User: The target is TsaE from Pseudomonadota, a protein needed to make the tRNA modification threonylcarbamoyladenosine. Where does this 89-residue minibinder sit on it?

Target: MSLKQVFTCEAQLTAFAAKIAMILVSGDVVYLRGELGTGKTTFARAIIQQMGRVDSVTSPTFTLIETYDLNEVLVAHLDLYRIESEAEMEGVGLRDYLDGDWICLIEWPDRAPGMLPDPDLTIDLAYEGKGRSAVLVVTERLADRADWLK

Starting binder: MGVEEALREAVKEILRDPRDRRVLLMFYKKGIEEGDEEKLMRRLFMIMKKRLKRKLRKKGVTLSDEELKRHFMEAAPFVLEQLRRYAEQ

Backbone model:
Amino acid sequence: MSLKQVFTCEAQLTAFAAKIAMILVSGDVVYLRGELGTGKTTFARAIIQQMGRVDSVTSPTFTLIETYDLNEVLVAHLDLYRIESEAEMEGVGLRDYLDGDWICLIEWPDRAPGMLPDPDLTIDLAYEGKGRSAVLVVTERLADRADWLK
Amino acid sequence: MGVEEALREAVKEILRDPRDRRVLLMFYKKGIEEGDEEKLMRRLFMIMKKRLKRKLRKKGVTLSDEELKRHFMEAAPFVLEQLRRYAEQ
Repeated sequence: MSLKQVFTCEAQLTAFAAKIAMILVSGDVVYLRGELGTGKTTFARAIIQQMGRVDSVTSPTFTLIETYDLNEVLVAHLDLYRIESEAEMEGVGLRDYLDGDWICLIEWPDRAPGMLPDPDLTIDLAYEGKGRSAVLVVTERLADRADWLK
Repeated sequence: MGVEEALREAVKEILRDPRDRRVLLMFYKKGIEEGDEEKLMRRLFMIMKKRLKRKLRKKGVTLSDEELKRHFMEAAPFVLEQLRRYAEQ
């Protein structure tokens, strides 16, 4: 199943991300794709902020991973833009976050081919005119929940 | 602990989580309105499967996806009763 949304401003993008947050459960894996500047980190931040009170959401571009314990919601936010080796990827300890207790948000998943779980939701962000678009691709596990976005 | 008891305990543990419970109750209420219990149980399984596997593994129980689905579907009276109780709160 796929769904396309078009945004003319950042507020529309963050509002849509907040709707996504409302349907995520423990164990969901979300891929965030798109070129630099299309809003991946803004999208991820909006999801995290909707799930709980957070004073700030730090981008994991340099740390590779940031984790959040948000009112009994566990979120791992990964940014693989700077990943350079399998050894570095192993050092992230991703396996600790894959067994059902965590929501995983993964930016730049194509930088670690073969090393990531299959996604439950892929969000492809792109420039669209002066705005942005998001194309969502959902798996069977999340498909029924995604119908609530309509 | 037997598989069925471990599964029931895992279901109770998952439902204590207000975030996952909110989503599960959304589908429970819609499934009751639609009157299709088999479809409802399949949806609930797809939402809970990853977490059930982890909780069972922590209890020393490892099941294939097919085995887990079978036990979960057989536990329908228990699962639906747990959700009903939360829905009435």

Model: The site spans the target's loop at Val25 and Ser26, a helical stretch from Arg141 to Trp148, and acidic loops around Glu72 and Asp101. The binder faces it mainly with its second and third helices. All structures and changes in binding described here are computed, with no measurement to confirm them. Each round is compared with the reference, the best design up to that point.

User: What happens with valine in place of Asp20?

Model: It ranks far worse. In the binder's second helix, Asp20 rests against target Val25 and hydrogen-bonds to target Ser26, including its backbone. Valine's side chain cannot form such bonds, a likely cause, though the variant has no reliable placement to inspect.

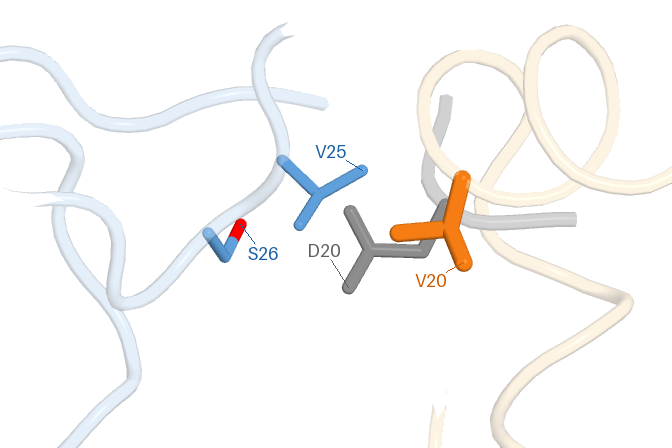
Valine in place of Asp20 near target Val25 and Ser26, with the old side chain gray, the new one orange and target residues blue. Dashes in these pictures mark polar contacts in a single prediction; the text counts only contacts that most of the models share.

User: And tyrosine in place of Arg19?

Model: The ranking is about the same. Arg19, also in the second helix, lies against target Val73. Tyrosine keeps that contact, reaches target Met51 and hydrogen-bonds to the backbone of target Ala21 and Leu24. The added contacts bring no clear benefit, so arginine stays.

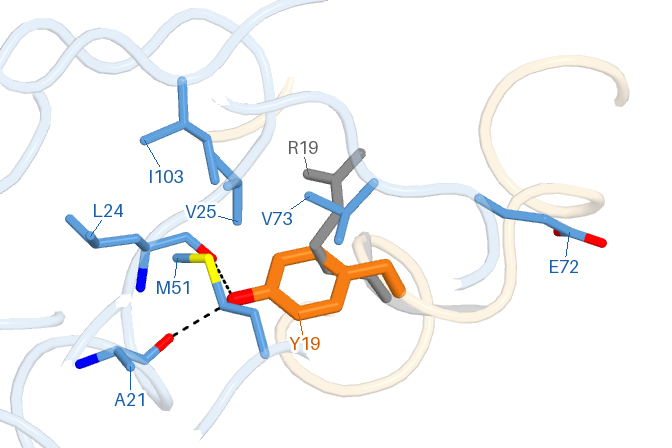
Tyrosine in place of Arg19, with target Ala21, Leu24, Met51 and Val73.

User: What about asparagine in place of Asp20?

Model: It is predicted to bind far worse, and its position on the target is uncertain. Asparagine is close to aspartate in size but neutral, which suggests that the bonds to target Ser26 depend on a charged carboxylate.

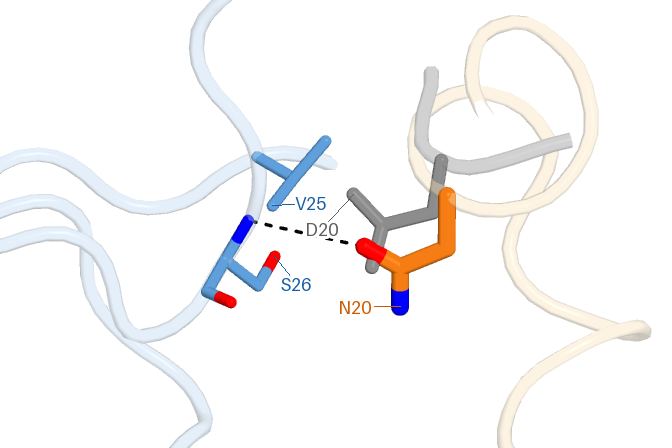
Asparagine in place of Asp20, beside target Val25 and Ser26.

User: How does phenylalanine in place of Ile47 fare?

Model: The modelled interaction gets much weaker. Ile47, in the binder's third helix, nestles against target Val25 and Arg145, while its backbone hydrogen-bonds to target Arg141. An aromatic ring may be too bulky there, but no dependable complex emerges to show it.

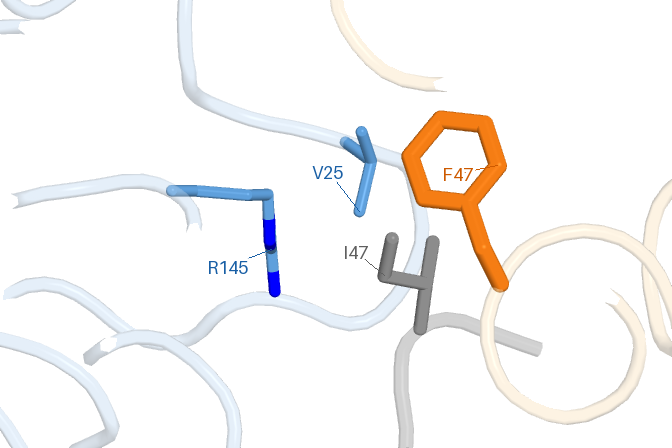
Phenylalanine in place of Ile47, with target Val25 and Arg145.

User: What about leucine in place of Val23 together with proline in place of Arg43?

Model: The pair ranks far worse. In the reference, binder Val23 touches target Val25 and Arg145, and binder Arg43 forms a salt bridge with target Asp144. The variant cannot be placed with confidence. Proline could distort the third helix and leucine could fit poorly on the second, but this round cannot separate them.

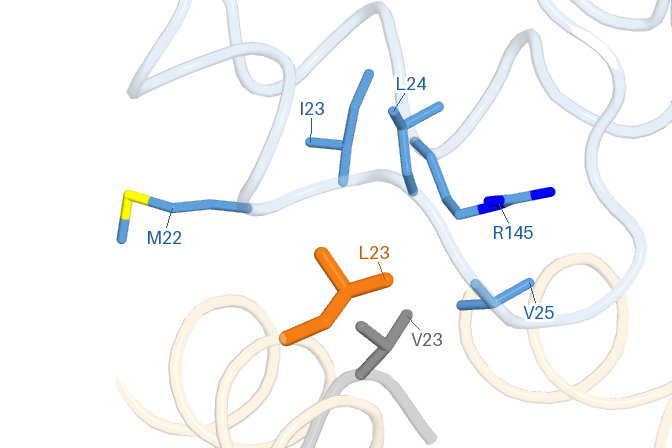
Leucine in place of Val23, near target Ile23, Val25 and Arg145.

User: And isoleucine in place of Asp17?

Model: This replacement is predicted to improve binding. Asp17 sits in a binder loop close to target Glu72, another negative charge. Isoleucine only grazes target Ser26 and Glu72, so relief of repulsion is a likelier explanation than new packing. Binder Arg22 stops packing against target Met22, yet the design becomes the reference.

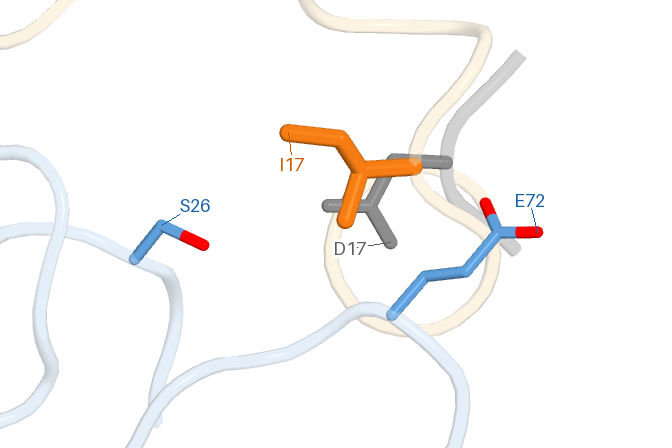
Isoleucine in place of Asp17, near target Ser26 and Glu72.

User: On that reference, what does isoleucine in place of Asp20 do?

Model: It is predicted to impair binding severely, leaving no trustworthy bound arrangement. A hydrophobic side chain might suit target Val25, but apparently cannot make up for the hydrogen bonds to target Ser26.

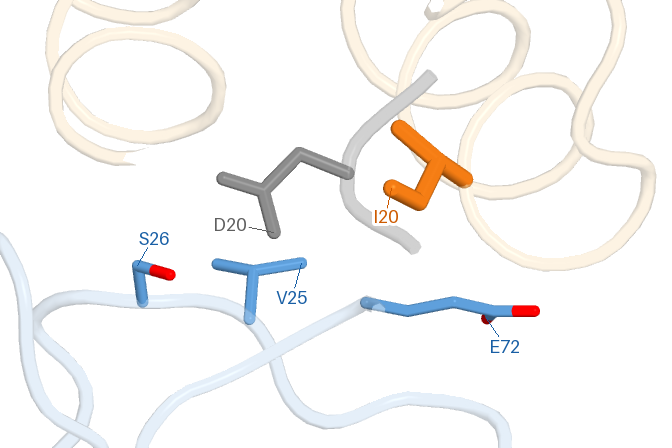
Isoleucine in place of Asp20, with target Val25, Ser26 and Glu72.

User: What about leucine in place of Val23 alone?

Model: It ranks worse. Binder Val23 now touches target Ile23, Val25 and Arg145, whereas leucine keeps only Arg145. Binder Arg19 gains a hydrogen bond to the backbone of target Leu24, without rescuing the design. Leucine branches farther from the backbone than valine, which may fit this patch less well.

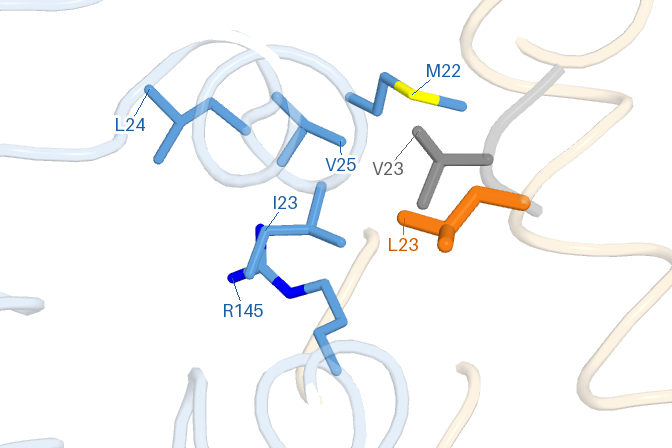
Leucine in place of Val23, with target Ile23, Val25 and Arg145.

User: How does serine in place of Arg51 do?

Model: The modelled interaction gets stronger. Arg51, in the binder's third helix, hydrogen-bonds to target Ser26 and the backbone of target Gly100, and forms a salt bridge with target Asp101. Serine merely brushes Gly100, while binder Arg19 gains a bond to the backbone of target Leu24. These contacts do not readily explain the improvement. Ser51 joins Ile17 in the reference.

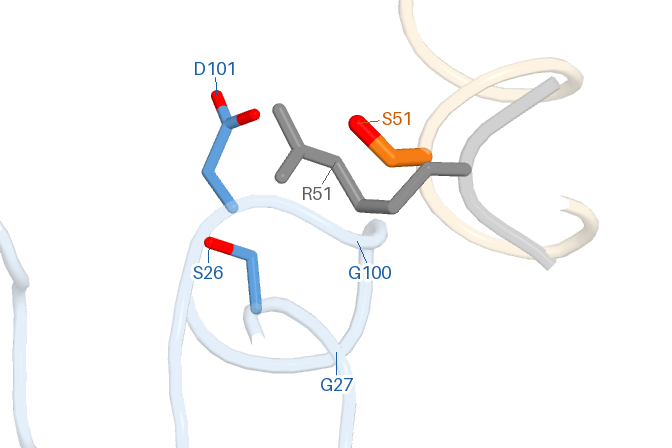
Serine in place of Arg51, near target Ser26, Gly100 and Asp101.

User: And asparagine in place of Arg19 with lysine in place of Arg43?

Model: That design is predicted to bind far better. Binder Asn19 keeps the contacts with target Val73 and the Leu24 backbone, but gives up target Ala21 and Met51. Binder Lys43 touches target Asp144 without the salt bridge. Elsewhere, binder Ile17 settles against target Val73, and binder Arg22 against target Met22. The binder may seat better overall, though neither replacement can be credited from this round alone. Both are carried forward.

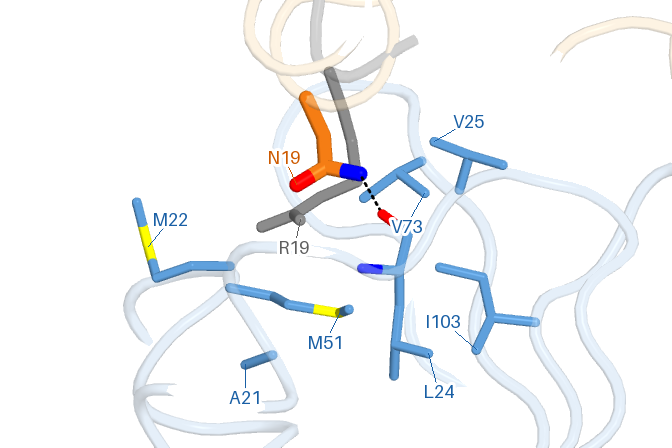
Asparagine in place of Arg19, with target Ala21, Leu24, Met51 and Val73.

User: What about isoleucine in place of Val23?

Model: Predicted binding is essentially unchanged. Isoleucine preserves the contacts with target Ile23, Val25 and Arg145 and adds target Trp148, while binder Ile47 loses touch with Arg145. It branches near the backbone like valine, perhaps why it is tolerated better than leucine. The reference keeps valine.

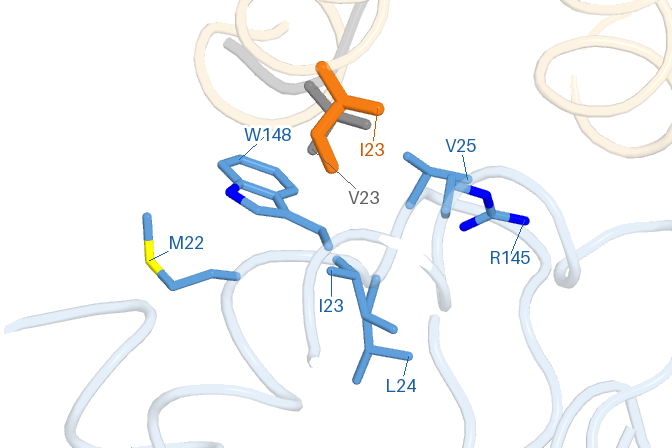
Isoleucine in place of binder Val23, with target Ile23, Val25, Arg145 and Trp148.

User: And valine in place of Arg22?

Model: It ranks about level. Arg22, in the binder's second helix, lies against target Met22 and hydrogen-bonds to its backbone, while valine makes no lasting contact. Binder Ile47 also loses target Arg145. New contacts may compensate, as binder Pro18 meets target Val73 and binder Asn19 reaches target Ala21 and Met51. Arginine is retained.

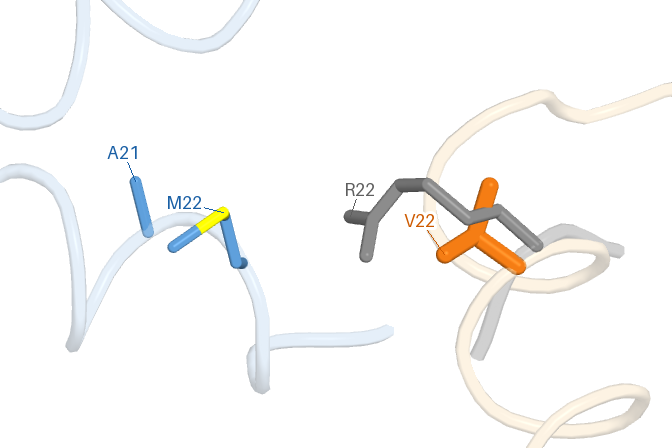
Valine in place of Arg22, beside target Ala21 and Met22.

User: What happens with glutamate in place of Asp20 and methionine in place of Arg54?

Model: Together they are predicted to impair binding. Glutamate keeps aspartate's contacts with target Val25 and Ser26, but binder Ile17 shifts from target Val73 to Glu72. In the third helix, methionine still touches target Asp99 and Gly100 but loses arginine's salt bridges to target Asp99 and Asp101. The longer acid, the lost bridges or both could be responsible.

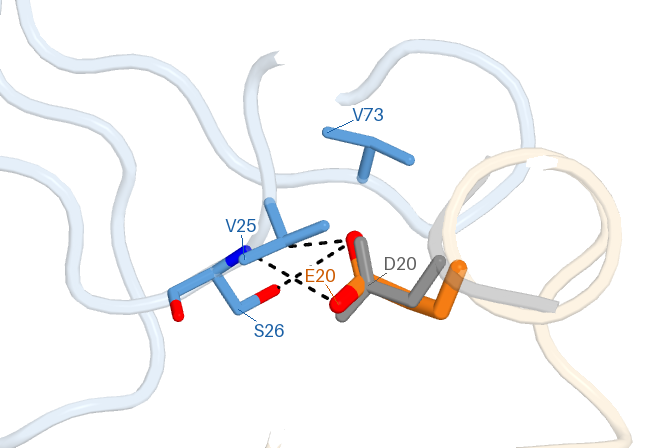
Glutamate in place of Asp20, with target Val25, Ser26 and Val73.

User: What does arginine in place of Lys43 do?

Model: The modelled interaction stays about as strong, although the salt bridge to target Asp144 returns. Lysine remains in the reference. Since either residue serves here, the large gain from the earlier pair probably comes from binder Asn19.

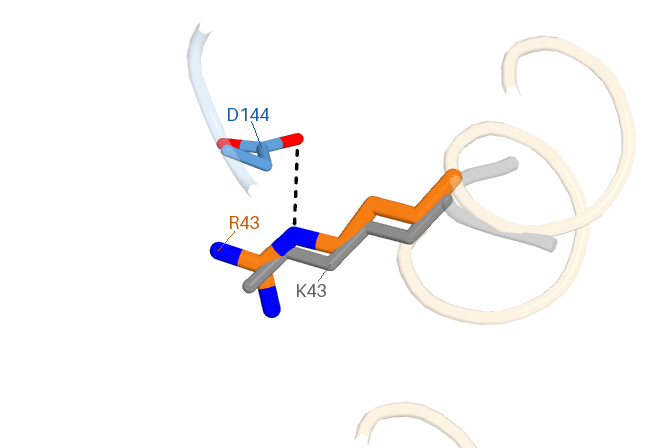
Arginine in place of Lys43, beside target Asp144.

User: And glutamate in place of Arg54?

Model: The ranking hardly moves. Glutamate trades the salt bridges with target Asp99 and Asp101 for a like charge close to both, while still touching target Asp99 and Gly100. Binder Pro18 also gains contact with target Asn71. The bridges seem to contribute little, which casts suspicion on binder Glu20 in the pair with methionine, without isolating it. Arg54 stays.

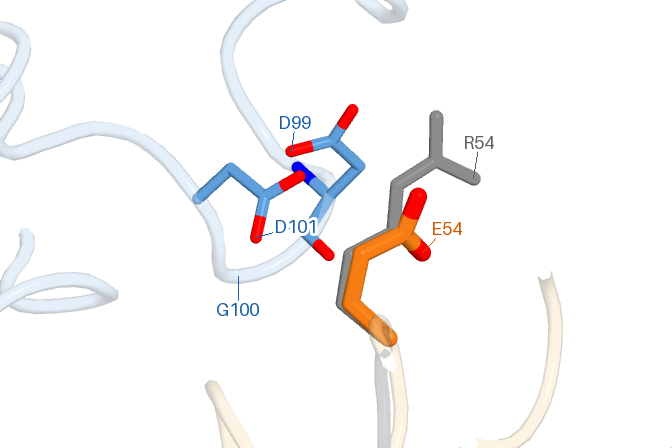
Glutamate in place of Arg54, near target Asp99, Gly100 and Asp101.

User: How about histidine in place of Lys50?

Model: It is predicted to bind worse. From the binder's third helix, Lys50 hydrogen-bonds to the backbone of target Gly27 and pairs with target Asp120, despite lying against positively charged target Arg141. Histidine contacts only Arg141, through packing and a hydrogen bond. Binder Ser51 gains a bond to target Asp101, but binder Arg54 and Lys58 lose their salt bridges. Shorter and mostly neutral, histidine probably lacks the reach and charge this spot favors.

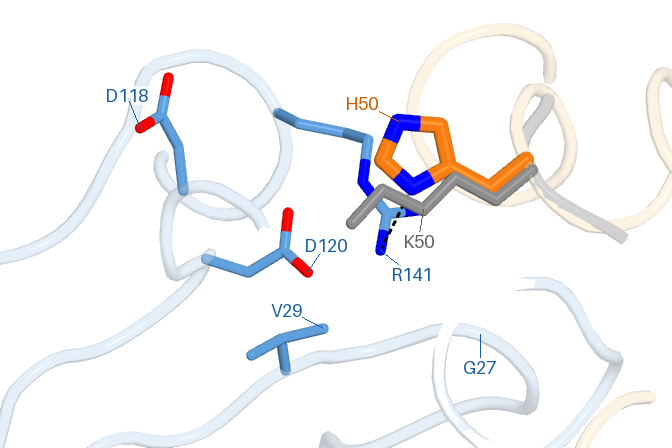
Histidine in place of Lys50, with target Gly27, Asp120 and Arg141.

User: Which design is best overall?

Model: The one with isoleucine in place of Asp17, asparagine in place of Arg19, lysine in place of Arg43 and serine in place of Arg51. It ranks far better than the start, and its interface is predicted with confidence.

Final binder: MGVEEALREAVKEILRIPNDRRVLLMFYKKGIEEGDEEKLMRKLFMIMKKSLKRKLRKKGVTLSDEELKRHFMEAAPFVLEQLRRYAEQ

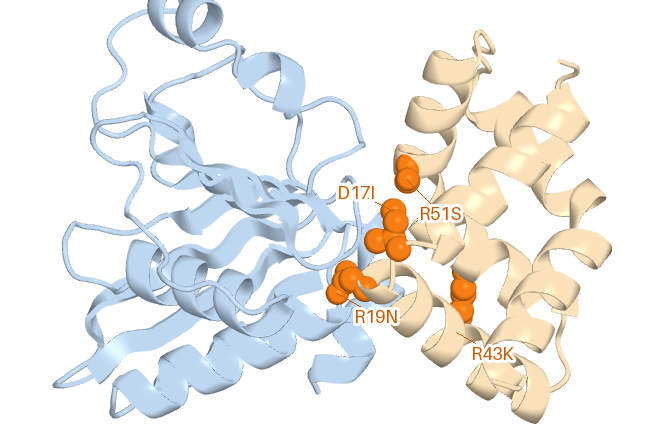
The whole final complex, with the target pale blue, the binder pale orange and side chains that differ from the start as orange spheres.

User: What does this target want from a binder?

Model: The predictions favor aspartate at binder position 20, bonded to target Ser26, and lysine at 50, reaching target Gly27 and Asp120. Against target Val25 and Arg145, they favor valine or isoleucine at binder position 23 and isoleucine at 47. Around this core, they prefer uncharged isoleucine at 17, asparagine at 19 and a small serine at 51. Binder positions 22, 43 and 54 tolerate some change, so extra salt bridges are no guarantee of a better ranking.

On the binder, the predictions argue against an acid at 17, a neutral residue at 20, leucine at 23, phenylalanine at 47 and histidine at 50. Glutamate at 20 and proline at 43 are also suspect, though each appears only alongside another replacement.